Client: The target is a restriction endonuclease domain-containing protein from Actinomycetes.

Target sequence: MSITSPSSTLHDTAVRQIARSMFSFANGEVYPGLINPTWGTYTNVAGEQNMPVHHRWEGTLWPDIVMVDTERANSPRLIVEVETEETINETTLDRVWKLDMDECPIFYLFVPAGTATKAAELLLKFRGMCKIPRALYTYEFDDLYNVVVTPV

Starting minibinder: MKIDYKKMYKDFELLKSFKEKGLKVEIYRNPKTGAVWALLINEKKGFLGFSFPTEDIEDALEGIKALLEN

Predicted complex (target, then binder):
């Protein structure tokens, strides 16, 4: 039986820890957000996709973390993507980040430590999105496999 | 796990601090990158809200306003 690669397992671990610690959410449960009590946070990891975002032209998106307004048809209010070294590229910009930002103007990006410059350069290619701040963090794991995040 | 935002931003320069709609707002600059970060702080639950890329404090303030109006 093929087992989830170490990179994919660490990715999903980071998604869950970031969601719980920074976006007030456990997978599959709805929590009020800090700003609006009707917002809920969901994760979409391998084998457990909990909350879709519908793109007007490209179909269904599964952002790693999405905060939705649970009283307004789960309208997406904030999207988070967690990347690995392998996924920081123009394909991901064009097929994932831009599509997320078409449907949700608040976008958070978490990238491995040491990759912040590459990610920042890719984000600059999408200049029409300057009206709403976007966040960039690096992440890494400590010796106990807890995620440590650093704002860029 | 709970994020300790004071440690996360300890080396950043505080530009502005105020309260809005029951939240504490702190705006920082990362001296290494020049990025301006906005923090919306619910002292009971932690923090939410950051800016990147932002050229200055005015863009950060506009982002905070947009978040608070949603």
């Amino acid at each position: 039986m093929s087992i989830t690669s170490p990179s994919s397992t660490l990715h999903d671990t980071a998604v869950r820890q970031i969601a719980r610690s920074m976006f007030s959410f456990a997978n599959g449960e709805v929590y009020p957000g800090l700003i609006n009590p009707t917002w809920g946070t969901y994760t979409n990891v391998a084998g457990e996709q909990n909350m879709p975002v519908h793109h007007r032209w490209e179909g269904t998106l599964w952002p790693d973390i999405v905060m939705v307004d649970t009283e307004r048809a789960n309208s997406p209010r904030l999207i988070v993507e967690v990347e690995t070294e392998e996924t920081i590229n123009e394909t991901t910009l064009d097929r994932v980040w831009k599509l997320d930002m078409d449907e949700c103007p608040i976008f958070y990006l978490f990238v491995p430590a040491g990759t912040a410059t590459k990610a920042a350069e890719l984000l600059l290619k999408f200049r029409g999105m300057c009206k709403i701040p976007r966040a960039l963090y690096t992440y890494e794991f400590d010796d106990l496999y807890n995620v440590v995040v650093t704002p860029v | 796990m709970k994020i300790d935002y004071k440690k996360m931003y300890k080396d950043f320069e505080l530009l502005k601090s105020f309260k809005e709609k029951g939240l504490k707002v702190e705006i920082y600059r990362n001296p290494k990158t020049g990025a301006v970060w906005a923090l919306l702080i619910n002292e009971k639950k932690g923090f939410l809200g950051f800016s990147f890329p932002t050229e200055d404090i005015e863009d950060a303030l506009e982002g905070i306003k947009a978040l608070l109006e949603n």

Consultant: All structures and binding effects here are computed rather than measured, and would need experiments to confirm them.

Client: What happens with phenylalanine in place of the binder's Leu40 and alanine in place of Phe52?

Consultant: Predicted binding is weaker, with no reliable placement on the target. Leu40 has no stable contact, but Phe52, on the fourth strand, lies against target Leu123, Arg134, Ala135 and Leu136. Losing that ring probably hurts, though neither swap is isolated.

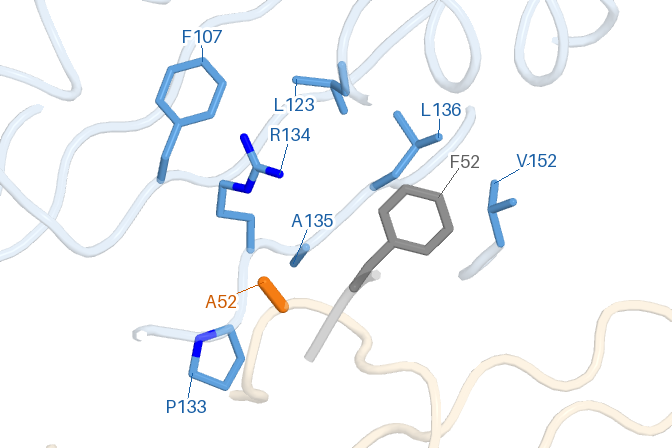
Alanine (orange) in place of Phe52 (gray), overlaid on the earlier pose, with target Leu123, Arg134 and Leu136 in blue. Here and below, any dashes link polar atoms that lie close in one sampled model; the text follows the consensus of the predictions, so the two can differ.

Client: And aspartate in place of Phe47, with asparagine in place of Phe52?

Consultant: Predicted affinity falls, again without a dependable pose. Phe47 only grazes target Leu34, so Phe52, removed in both candidates, is the likelier cause. The start remains the running best.

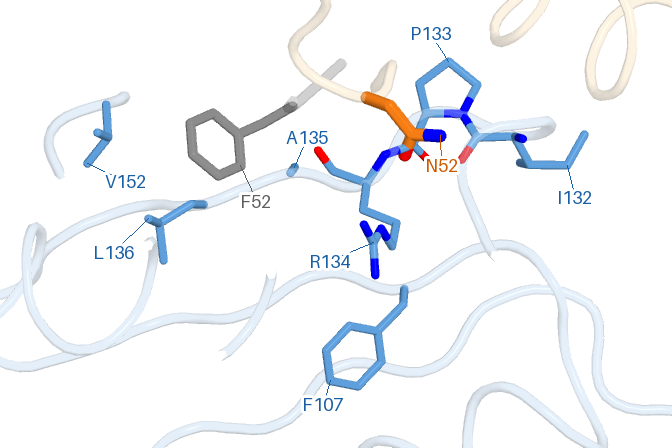
Asparagine in place of Phe52, overlaid on the earlier pose beside target Arg134, Ala135 and Leu136.

Client: What about leucine in place of Asn42?

Consultant: Predicted binding is much stronger, making this the running best. The third-strand asparagine has no lasting contact, whereas leucine meets target Tyr31, whose ring plausibly suits a nonpolar neighbor. Binder Ser51 gains a hydrogen bond to target Leu136's backbone, while binder Phe52 loses its backbone pairing with target Arg134.

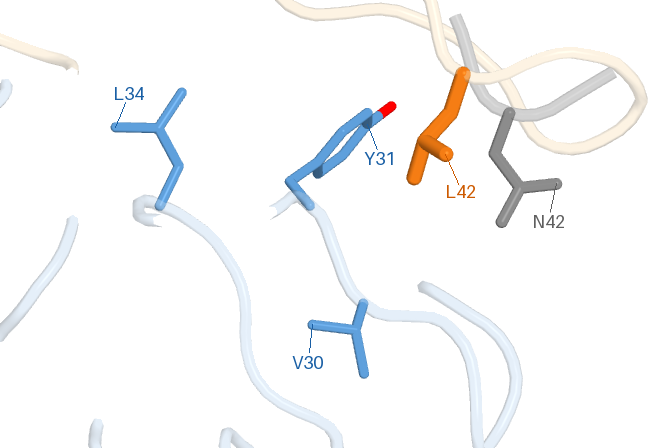
Leucine in place of Asn42, near target Val30, Tyr31 and Leu34.

Client: Aspartate in place of Lys45?

Consultant: Predicted binding is essentially unchanged, so lysine stays. Reversing this fourth-strand charge removes a contact with target Glu29, which apparently contributes little.

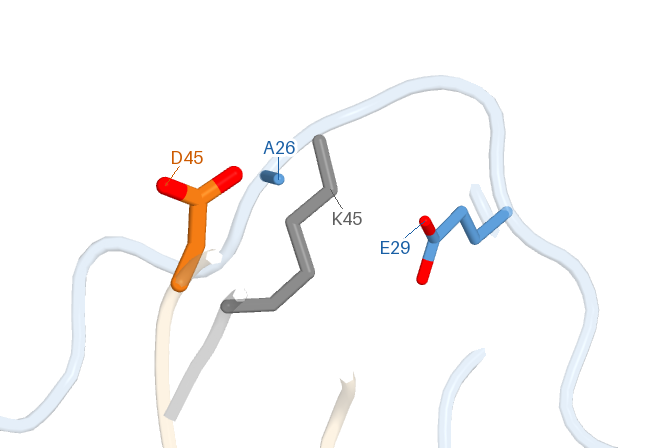
Aspartate in place of Lys45, with target Ala26 and Glu29.

Client: Arginine in place of Lys21?

Consultant: Predicted affinity holds about level, and the swap is not kept. Both positive side chains merely brush target Pro32 from a binder loop.

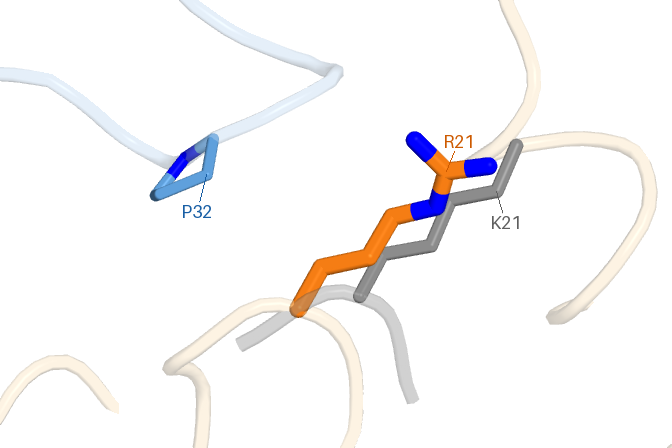
Arginine in place of Lys21, beside target Pro32.

Client: How about valine in place of both Lys21 and Ser51?

Consultant: Predicted affinity falls sharply. On the fourth strand, Val51 keeps the backbone pairing with target Arg134 but has no hydroxyl to bond to target Leu136. The binder shifts, and its Leu48 leaves target Ile35. The missing bond may matter more than Lys21's faint touch on target Pro32, but the swaps come together.

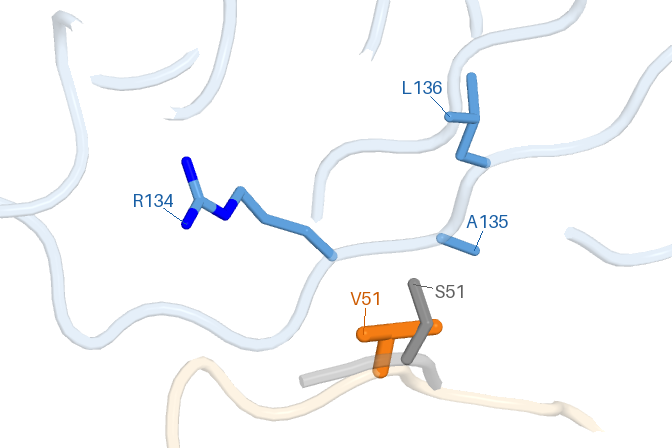
Valine in place of Ser51, with target Arg134, Ala135 and Leu136.

Client: Arginine in place of Phe12, plus leucine in place of Phe47?

Consultant: The pair is computed to be strongly unfavorable. Loop residue 12 trades ring packing on target Pro151 for a hydrogen bond to its backbone, and residue 47 loses a backbone bond to target Tyr31. Binder Asn30 and Thr33 also release target Val152. Either swap could be responsible.

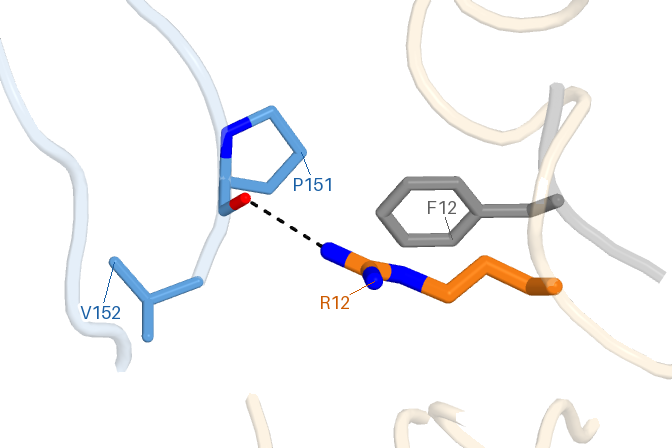
Arginine in place of Phe12, beside target Pro151 and Val152.

Client: Tyrosine in place of Leu48?

Consultant: Predicted binding is about the same, so leucine remains. From the fourth strand it nestles against target Phe25, Tyr31 and Ile35, while tyrosine reaches target Leu78 instead, apparently an even trade.

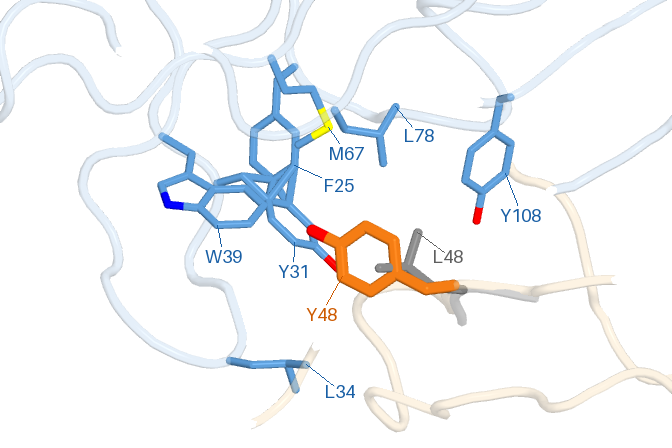
Tyrosine in place of Leu48, among target Phe25, Tyr31 and Leu78.

Client: What does serine in place of Gly49 do?

Consultant: Predicted binding is greatly reduced. This fourth-strand position keeps its backbone hydrogen bond to target Tyr108 and adds a bond to target Tyr137, but binder Ser51 loses its bond to target Leu136. Accommodating a side chain here may disturb the strand's fit.

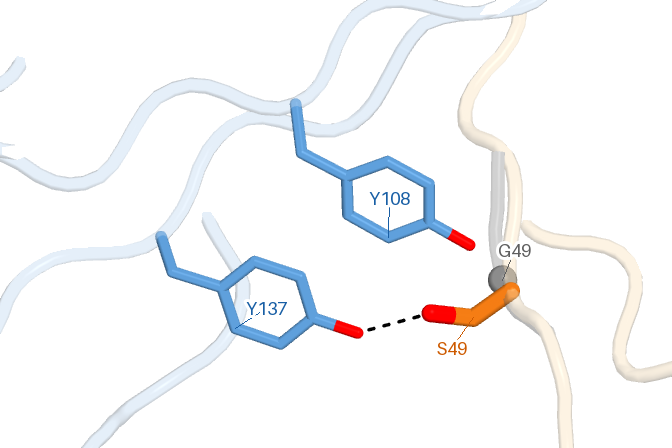
Serine in place of Gly49, with target Tyr108 and Tyr137.

Client: Aspartate in place of Ser51?

Consultant: Predicted affinity rises, and this candidate becomes the running best. Aspartate preserves serine's hydrogen bonds to the backbone of target Arg134 and Leu136 and adds a salt bridge to that arginine. The charge pairing seems to outweigh binder Thr33's lost packing on target Val152.

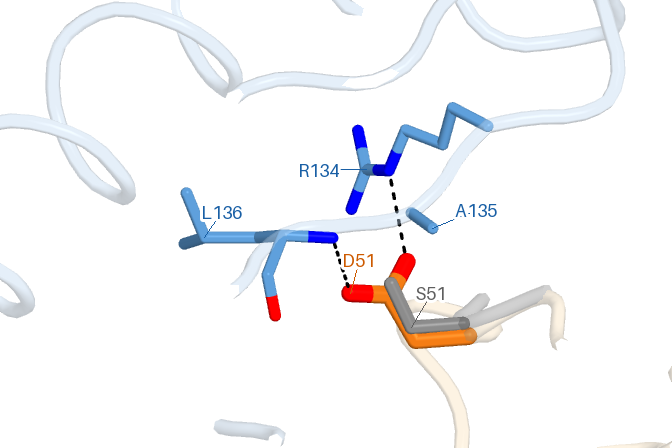
Aspartate in place of Ser51, with target Arg134, Ala135 and Leu136.

Client: Proline in place of Gly49?

Consultant: Predicted binding is much weaker. Proline retains the backbone bond to target Tyr108 and even packs against it, while binder Met8 loses target Val149. As with serine, extra contact does not help, suggesting a need for glycine's small size or backbone freedom.

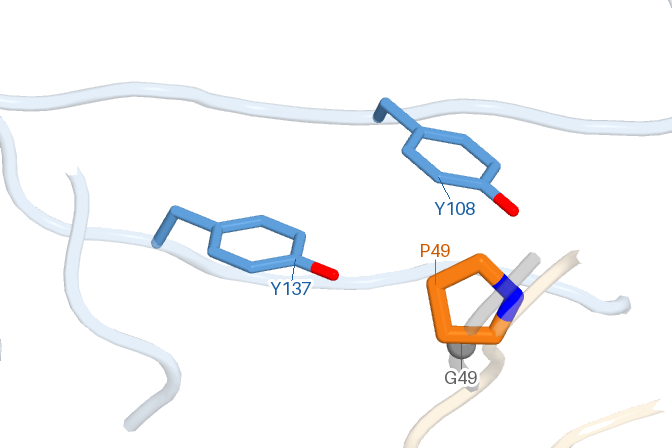
Proline in place of Gly49, with target Tyr108 and Tyr137.

Client: What about asparagine in place of Leu42, with alanine in place of Leu67?

Consultant: Predicted binding is improved, and both swaps enter the running best. Leu42 by now has no stable contact, and the restored asparagine just skims target Pro32. In the second helix, Leu67 scarcely reaches the target, whereas alanine sits against target Pro105, Ile106 and Pro133, its backbone bonding to target Arg77. Binder Ile64 and Leu68 gain packing too. A smaller residue may let the helix settle closer, though its effect is not isolated.

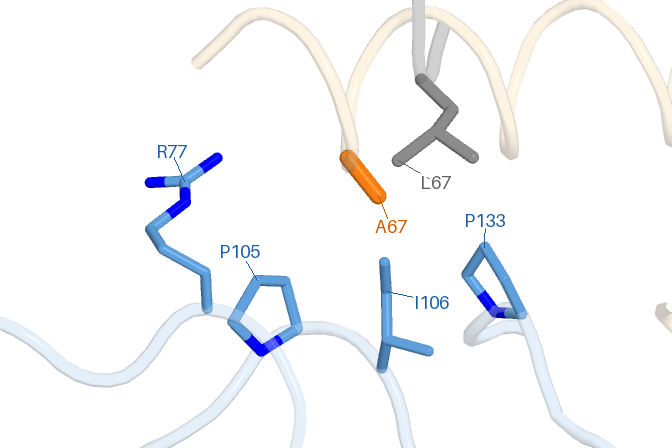
Alanine in place of Leu67, with the old binder overlaid on the new pose near target Arg77, Pro105, Ile106 and Pro133.

Client: Lysine in place of Ala67?

Consultant: This is computed to be highly unfavorable. Alanine's contacts vanish, the binder moves, and its hydrogen bonds to target Tyr137 and, from binder Asn30 and Thr33, to target Val152 break. A long, charged side chain probably cannot fit that snug, nonpolar patch.

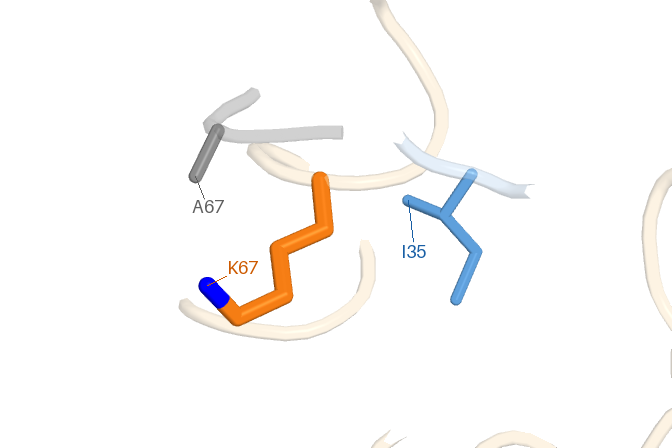
Lysine in place of Ala67, with the old binder overlaid on the new pose near target Ile35.

Client: Histidine in place of Lys45 and glutamate in place of Gly46?

Consultant: Predicted binding is reduced. Neither fourth-strand position holds the target beforehand, and afterward only Glu46 grazes target Val30 and Tyr31. Binder Leu68 comes away from target Ile35 and Ile106, a possible indirect cost of either swap.

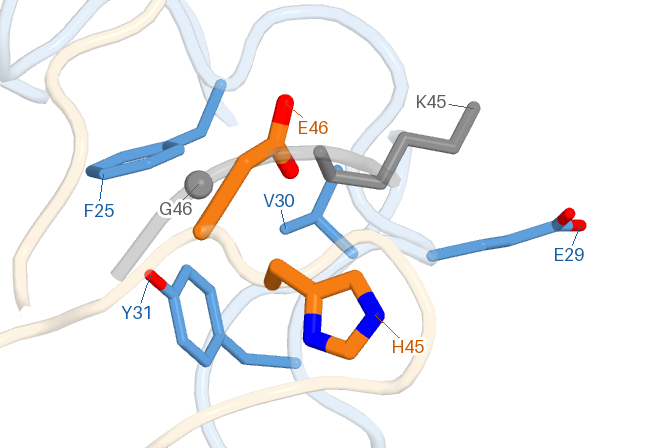
Histidine and glutamate in place of Lys45 and Gly46, near target Glu29, Val30 and Tyr31.

Client: Aspartate in place of Phe50?

Consultant: Predicted affinity falls steeply. This fourth-strand ring rests on target Ile106 and Pro133. Aspartate instead forms a salt bridge with target Arg134, and the binder shifts, its Asn30 and Thr33 losing their bonds to target Val152. The new charge pair apparently cannot replace nonpolar packing.

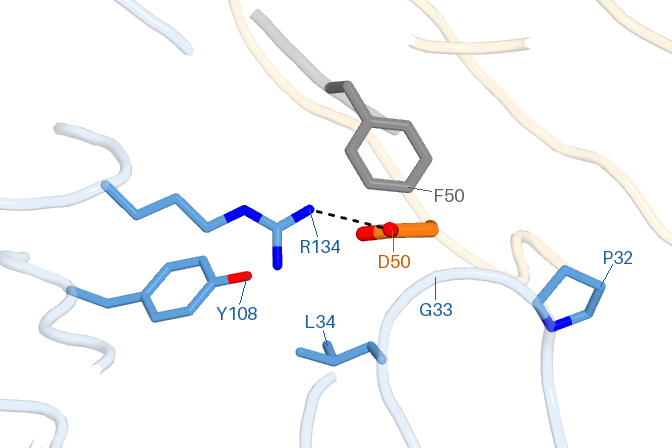
Aspartate in place of Phe50, with the old binder overlaid on the new pose near target Tyr108 and Arg134.

Client: Isoleucine in place of Leu68?

Consultant: Predicted binding is practically unchanged, and leucine stays. Both touch target Ile35 and Trp39 from the second helix. Isoleucine gives up target Ile106, while binder Asn70 gains a backbone bond to target Arg72.

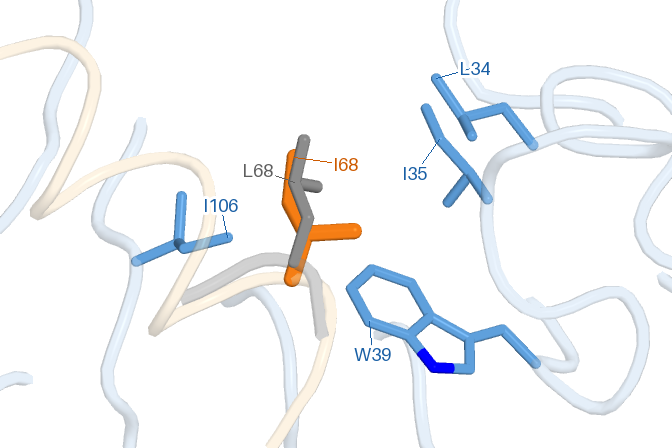
Isoleucine in place of Leu68, among target Ile35, Trp39 and Ile106.

Client: Leucine in place of Trp37?

Consultant: Predicted binding is far weaker, and no trustworthy pose emerges. The third-strand tryptophan spans target Ala135, Leu136, Tyr137, Pro151 and Val152, and hydrogen-bonds to Val152's backbone. Leucine offers neither that broad surface nor a side-chain donor, which likely explains the loss.

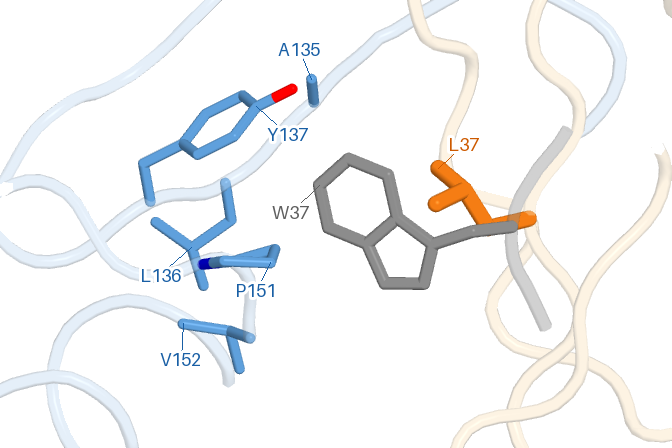
Leucine in place of Trp37, with target Ala135, Tyr137, Pro151 and Val152.

Client: Glutamine in place of Met1, with tyrosine in place of Phe50?

Consultant: Together they are computed to be very unfavorable. At the binder's tip, glutamine turns a faint touch on target Arg20 into a hydrogen bond. Residue 50, however, leaves target Ile106 and Pro133 for Leu34, the pose changes, and binder Asp51 loses its salt bridge. Tyrosine's hydroxyl may suit that nonpolar spot poorly, but glutamine could contribute.

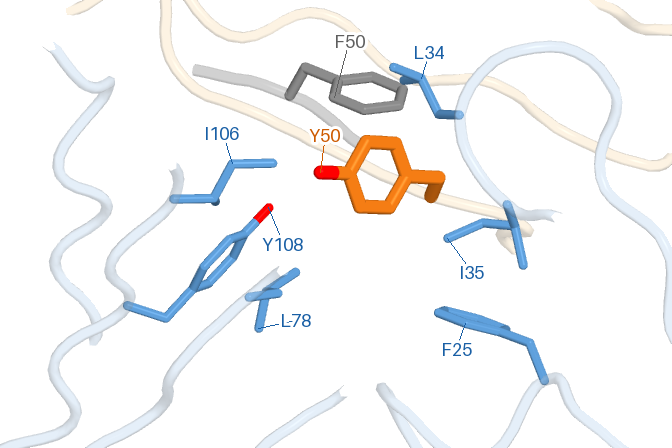
Tyrosine in place of Phe50, with the old binder overlaid on the new pose near target Leu34, Ile106 and Tyr108.

Client: Aspartate in place of Asn70?

Consultant: Predicted affinity hardly moves, so asparagine is retained. The binder's terminal residue switches its backbone bond from target Arg77 to Arg72, adding packing and a salt bridge there. Such contacts may be worth little on a mobile chain end.

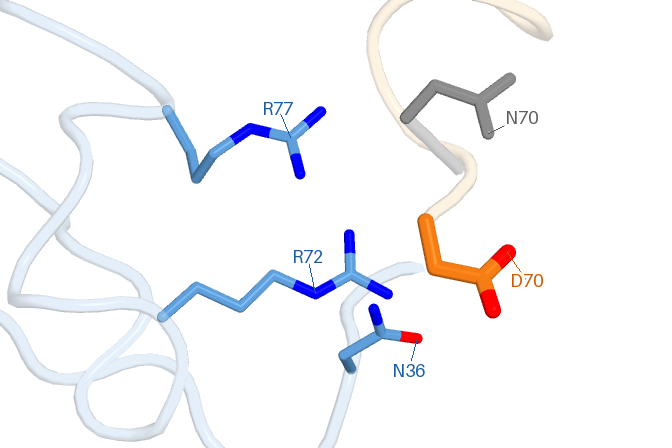
Aspartate in place of Asn70, with target Arg72 and Arg77.

Client: Which design is best overall?

Consultant: The one with aspartate in place of Ser51 and alanine in place of Leu67, position 42 having returned to asparagine. Its predicted binding is much stronger than the start's, with a confidently modelled interface.

Final sequence: MKIDYKKMYKDFELLKSFKEKGLKVEIYRNPKTGAVWALLINEKKGFLGFDFPTEDIEDALEGIKAALEN

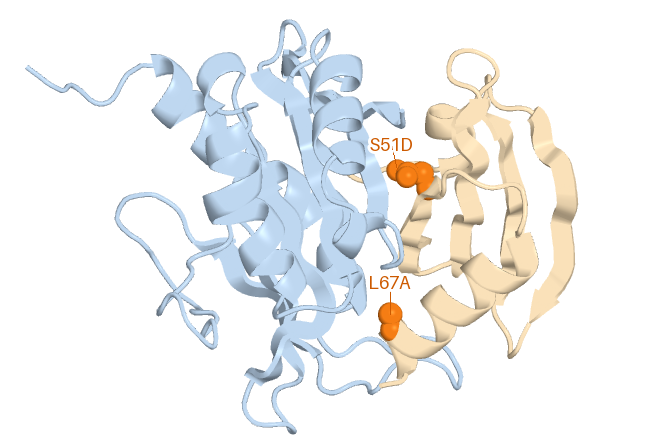
The final complex, with the target pale blue, the binder pale orange, and binder Asp51 and Ala67 as orange spheres.

Client: What does this target want from a binder?

Consultant: The predictions favor a strand fitted closely to the target: glycine at binder position 49 beside target Tyr108, phenylalanine at 50 on target Ile106 and Pro133, and aspartate at 51 for target Arg134 and Leu136. They also favor tryptophan at 37 across target Tyr137, Pro151 and Val152, a small residue at 67, and leucine or isoleucine at 68. Paired swaps tentatively support keeping the binder's Phe12 and Phe52, although Phe52 is not among the final contacts.

They disfavor adding a side chain at 49, polarity at 50, shrinking 37 and a long, charged residue at 67. A new hydrogen bond or salt bridge seems to improve predicted binding only when the surrounding fit largely survives.